The target is a GINS family protein of the DNA replication complex, from a Candidatus Lokiarchaeota archaeon. Its site is mostly helical, with aromatic and aliphatic side chains set among charged and polar ones.

Target sequence: MRYSGIYQIWEEQLENKDFIELKKDFYKDVGKIIKDFNIEIEKLDRNSIHRQLVQKEIDNIKNMVKSLYIYRFERIIEVIKQGIDIDVTKLTENELELYNNTKKNISKYLNNINLILEGQSIQLIEKKISSKYIIVRFLKALPEIASHEKTYGPFKKEDIVTLPKEIAKTLLDRGAVVLIPYIKNSSEA

Starting minibinder, 65 residues in three helices: MSRKERKFKKIEKLQKEIYKLADEYDATGDPEIFEEIEKLIEKYEKVPGNPFFYPFFREFLEELR

This is the structural model for those sequences.
Amino acid sequence: MRYSGIYQIWEEQLENKDFIELKKDFYKDVGKIIKDFNIEIEKLDRNSIHRQLVQKEIDNIKNMVKSLYIYRFERIIEVIKQGIDIDVTKLTENELELYNNTKKNISKYLNNINLILEGQSIQLIEKKISSKYIIVRFLKALPEIASHEKTYGPFKKEDIVTLPKEIAKTLLDRGAVVLIPYIKNSSEA
Amino acid sequence: MSRKERKFKKIEKLQKEIYKLADEYDATGDPEIFEEIEKLIEKYEKVPGNPFFYPFFREFLEELR
């Protein structure tokens, strides 16, 4: 990949607010290209015009790739701030790591105030309850439900109830309840 | 062929020709080859939308003169 190929990628990305697809190892591959150029330079006479042309091409490639890297970084931060879902398969390995870790940390921070304002007892209950039990909120009234060895209910609309995971999953699948999340991700589409 | 494809092929062709002439100049010292390199560099620098236009060889060429 030479200057022309990198320039094509850079121009395409700038013309598109959505991420263009880059290979997972794109930036690492640029590093290998620069290493190969440095090897080529060492074979050339220090006074040759060819050597100095190769050095200028390397410098131009570095500037282009740094500009691309920073542009995509800023777009990643912006989509996280705005809560916009993106096609993560278009990101390089390092960009995907940045996206996932930053999104997780920002979501945790923003969700904590919602949990505080709703009462921390829900979060503490969820932490102490094993994965066998799930906290749900009923969207409508339901009569008694017989299951296995136990009867559950009856339930009223807006009841907040801790149920065994299997019962909760059945009610979730039917659309009768919603989860009370441990950490709420408040991404509005 | 699209305008963008022609633009990128032009850049590739110019760079390839510039490197070829650079090798010929390094071997011969022929001033006519040096002048041809200068002409090609001017064409390269004038390709529209080249966002990292740096005087690619201006400072270097001044040192050679």

Binder helix 1 runs from target Y3 and Y7 to target I49 and H50. The loop after helix 2 meets target Y7, W10 and M64, while helix 3 lies against target I49, Q52 and L53. All structures and shifts in binding here are computed, not measured. Each design modifies the incumbent, the best design so far, and residues belong to the binder unless marked as the target's.

## Design 1

F to L at position 52 and F to V at position 57 leave predicted binding about level. The smaller L52 keeps target M64 but gives up target W10 and N63, and V57 no longer reaches target L53, suggesting that neither ring is essential.

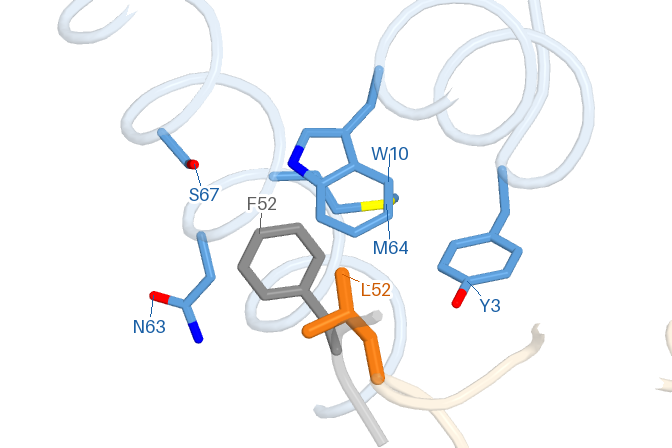
F to L at position 52 (old side chain gray, new orange), with target W10, N63 and M64 in blue. Only one of the repeated predictions is pictured each time, with dashes for its possible hydrogen bonds; the text goes by what most predictions agree on, which may be fewer bonds.

## Design 2

A to E at position 22, P to F at 51, F to R at 57 and F to L at 60 give a predicted loss. The binder cannot be placed reliably. Charges may be unwelcome where A22 and F57 met nonpolar target I49 and L53.

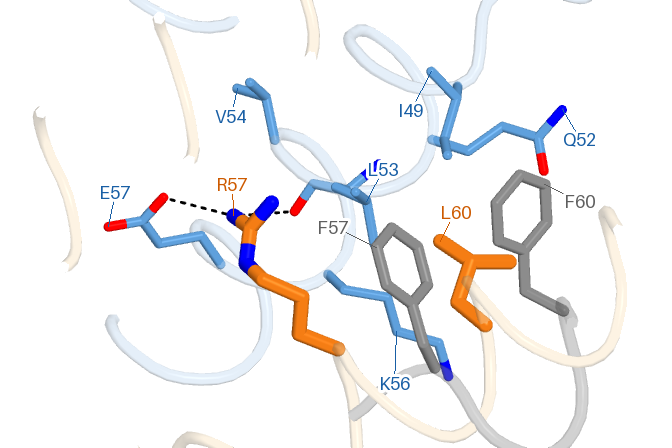
F to L at position 60 and F to R at 57, with target I49, Q52 and L53.

## Design 3

With K to Q at position 4 and F to W at 60, the design comes out behind in the prediction. Its position on the target is uncertain. Glutamine cannot keep the salt bridge to target E15, and tryptophan might crowd target I49 and Q52.

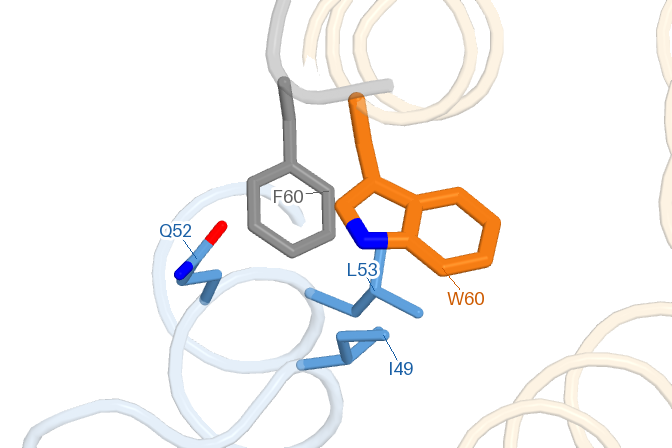
F to W at position 60, beside target I49, Q52 and L53.

## Design 4

F to Y at position 8, D to K at 23 and G to A at 49 make little predicted difference. Y8 adds a hydrogen bond to target E11 while position 23 loses one to target H50, possibly an even trade. A49 preserves the backbone bond to target Y7.

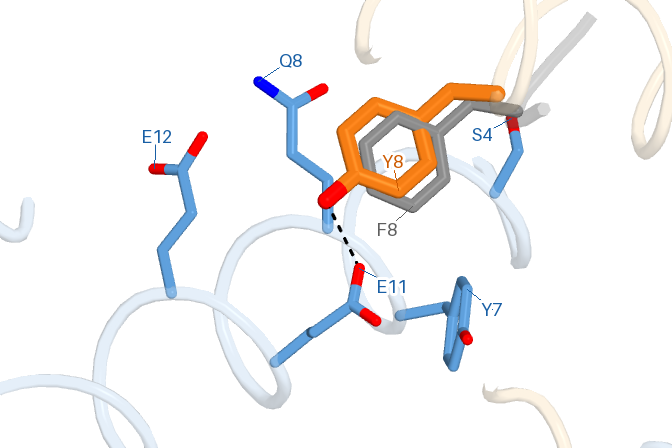
F to Y at position 8, with target Y7, Q8 and E11.

## Design 5

F to M at position 8, A to G at 22, F to H at 56 and F to K at 57 are expected to reduce affinity. No dependable arrangement emerges. Replacing the phenylalanines against target Y7, K56 and L53 may cost packing, and glycine may loosen helix 1.

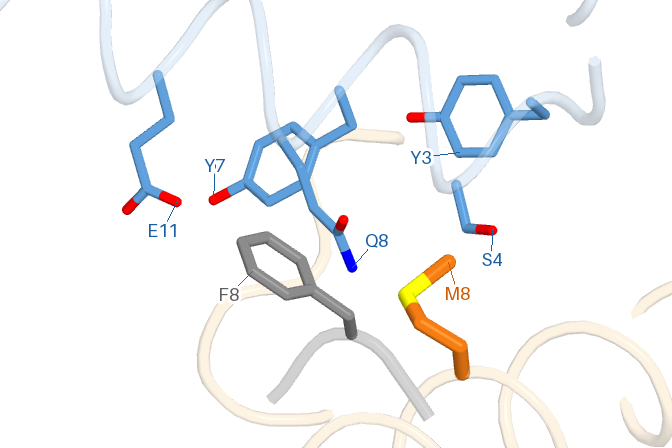
F to M at position 8, near target Y7 and Q8.

## Design 6

After Y to F at position 19, F to H at 34 and P to Y at 51, the modelled interface deteriorates. The new contacts are unclear, but F19 lacks the hydroxyl that bonded to target E57 and the target L53 backbone. Losing proline may also relax the loop.

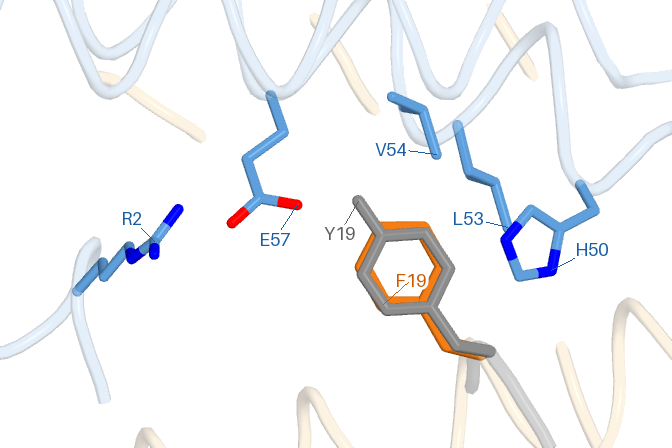
Y to F at position 19, with target H50, L53 and E57.

## Design 7

F to Y at position 8, I to L at 37 and F to I at 52 bring a large predicted gain, replacing the starting design as incumbent. Y8 hydrogen-bonds to target E11, and L37 grazes target I49. Position 52 yields target N63 and M64 to F53, whose backbone now bonds to target N60. Since Y8 also appeared in the neutral design 4, this loop rearrangement may matter, though no change is isolated.

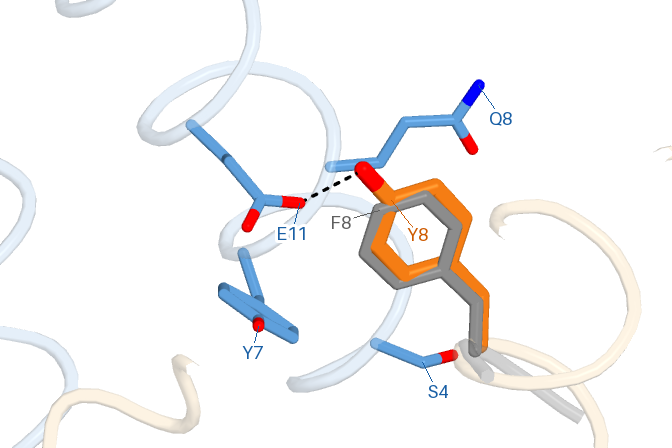
F to Y at position 8, beside target Y7, Q8 and E11.

## Design 8

K to Y at position 4, Y to S at 19 and Y to E at 44 fall far behind in the prediction. The docking is unreliable. K4's charge is gone, serine is probably too small to cover target H50, L53 and V54, and glutamate replaces a ring that rested on target Y3.

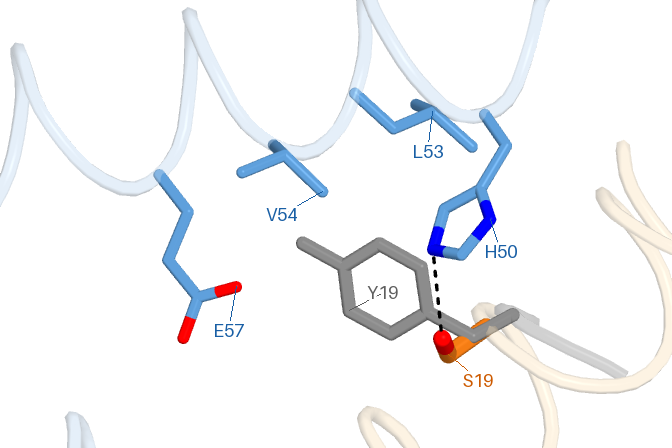
Y to S at position 19, with target H50, L53 and V54.

## Design 9

K to E at position 16 and L to I at 61 come out ahead in the prediction, and both are carried forward. Neither position holds a steady contact with the target before or after, so contacts do not explain the gain.

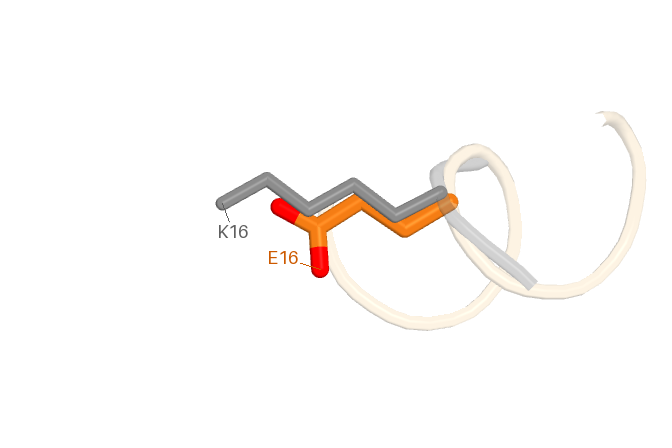
K to E at position 16, with no target residue near enough to draw.

## Design 10

With Q to R at position 15, F to W at 57, F to I at 60 and L to N at 64, the modelled interface improves, giving a new incumbent. R15 turns a hydrogen bond with target E57 into a salt bridge.

The three helix 3 positions, which had no steady contacts in the previous incumbent, now engage. W57 lies on target L53 and K56 and bonds to the former's backbone, plausibly through the ring NH that phenylalanine lacks. I60 nestles among target I49, Q52, L53 and K56, and N64 hydrogen-bonds to target Q52. Some helix 1 contacts lapse, and the credit belongs to the set.

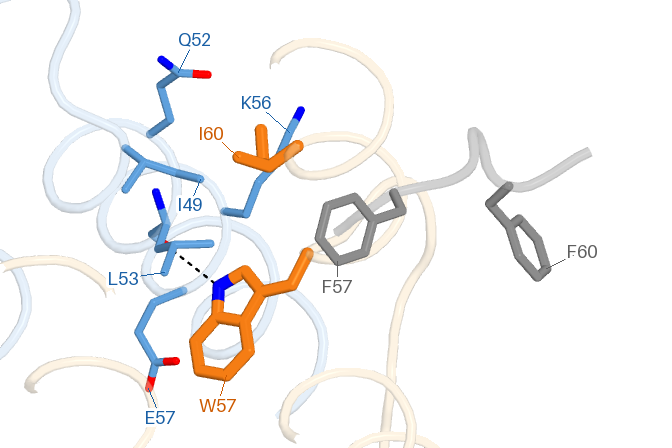
F to I at position 60 and F to W at 57, with the old binder overlaid on the new pose, near target I49, L53 and K56.

## Design 11

K to L at position 7, E to Q at 16, N to A at 50 and I to S at 61 produce a large predicted loss. K7's links to target Y7 and E11 vanish, as do N50's to target Y3 and Y7. I11 also leaves both rings, suggesting that these contacts support one another.

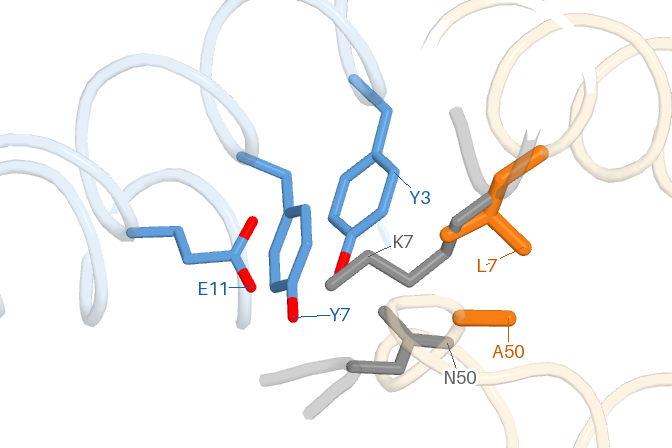
K to L at position 7 and N to A at 50, with target Y3, Y7 and E11.

## Design 12

I to K at position 11 and I to V at 52 are expected to reduce affinity sharply. V52 brushes target N60 as before, whereas K11 abandons target Y3 and Y7. A charge probably fits poorly where isoleucine covered these rings.

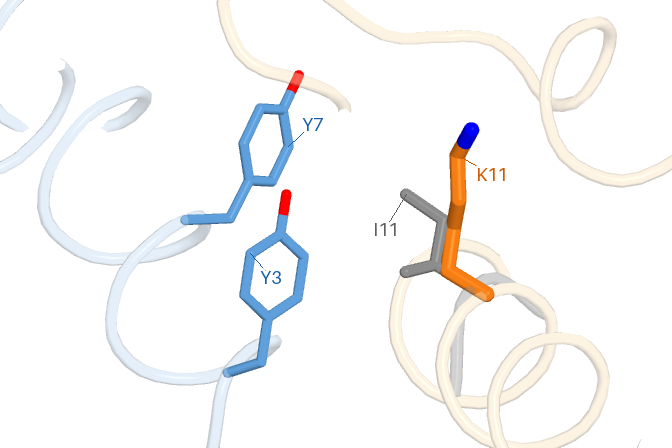
I to K at position 11, beside target Y3 and Y7.

## Design 13

Following D to Q at position 26, G to I at 49 and I to Q at 52, the modelled interface deteriorates badly. Q26 loses the bonds to the backbone of target I49 and H50, a helix start that aspartate is well suited to cap. Position 49 swaps its backbone bond to target Y7 for packing, while Q52 remains peripheral.

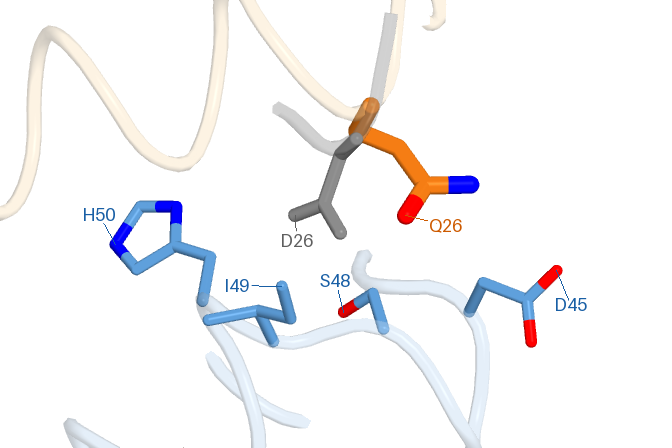
D to Q at position 26, with target S48, I49 and H50.

## Design 14

K to P at position 4, E to P at 12, E to Q at 16 and I to T at 60 give a steep predicted loss. K4's salt bridge and E12's hydrogen bonds to target Y3 and S4 disappear, and T60 misses target K56. The prolines may also distort helix 1.

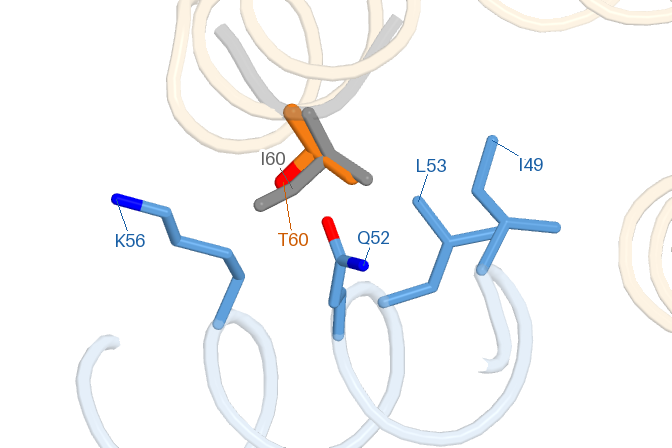
I to T at position 60, among target I49, Q52, L53 and K56.

## Design 15

K to N at position 4, N to Y at 50 and W to E at 57 leave the design far behind in the prediction. The salt bridge to target E15 and the hydrogen bonds to target Y3 and Y7 break. E57 only skims target L53, a nonpolar surface likely to prefer tryptophan.

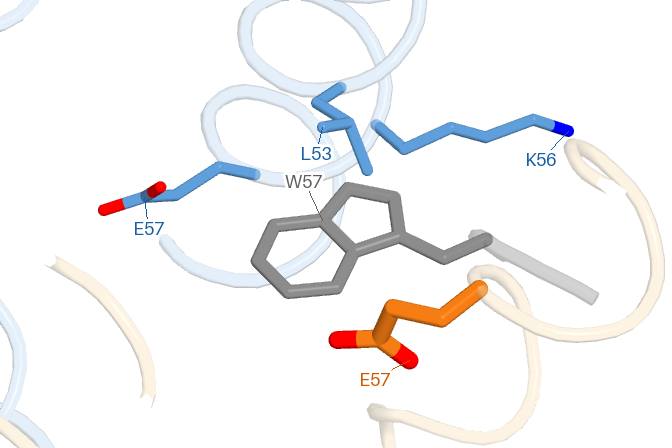
W to E at position 57, with target L53, K56 and E57.

## Design 16

R to K at position 15 and F to N at 53 bring a predicted loss. K15 still pairs with target E57, but N53 lets go of target N60, N63 and M64, making the missing ring the likelier cause.

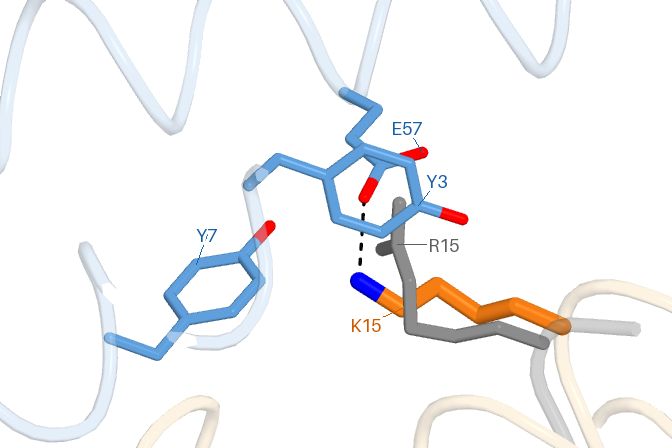
R to K at position 15, near target Y3, Y7 and E57.

## Design 17

K to G at position 7 and G to N at 49 are expected to reduce affinity greatly. N49 retains the backbone bond to target Y7. G7 has no side chain to reach target Y7 or E11, a plausible cause, although N50 and P51 also shed contacts.

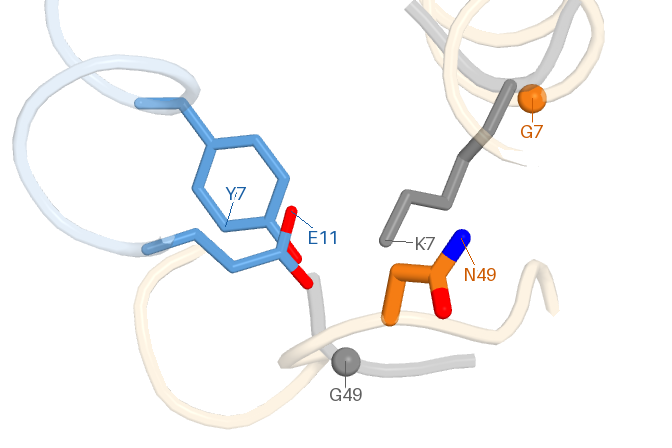
G to N at position 49 and K to G at 7, with target Y7 and E11.

## What the target wants

The best overall is design 10, which includes the changes from designs 7 and 9 and is predicted to be far better than the start, with a confidently modelled interface.

Its sequence: MSRKERKYKKIEKLREEIYKLADEYDATGDPEIFEELEKLIEKYEKVPGNPIFYPFWREIIEENR

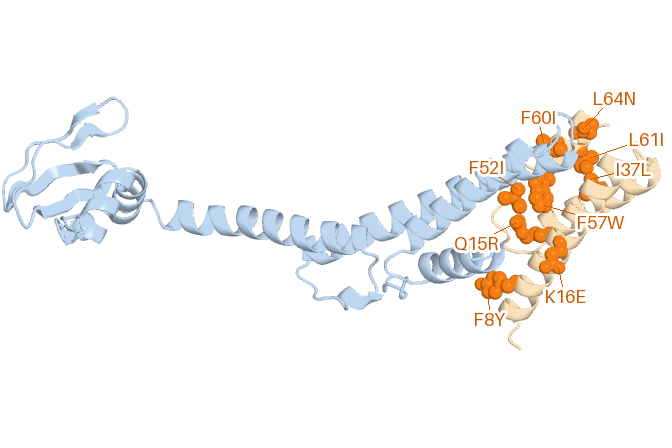
The whole complex, with the target pale blue, the binder pale orange and side chains that differ from the start as orange spheres.

Because changes came in groups, preferences at single positions are inferences. Around target Y3 and Y7, the predictions favor nonpolar I11 surrounded by hydrogen-bonding K7, Y8, E12 and N50. They favor positive charges at positions 4, 7 and 15, facing target E15, E11 and E57. In the loop, they favor a small residue at 49, with P51 and aromatic F53 against target M64.

Along target I49 to K56, they favor large rings at 19 and 57, aliphatic I60, polar N64 and a backbone-capping aspartate at 26. They disfavor charges at packing positions 11 and 57, prolines in helix 1, and changes that loosen the binder's hold on target Y7.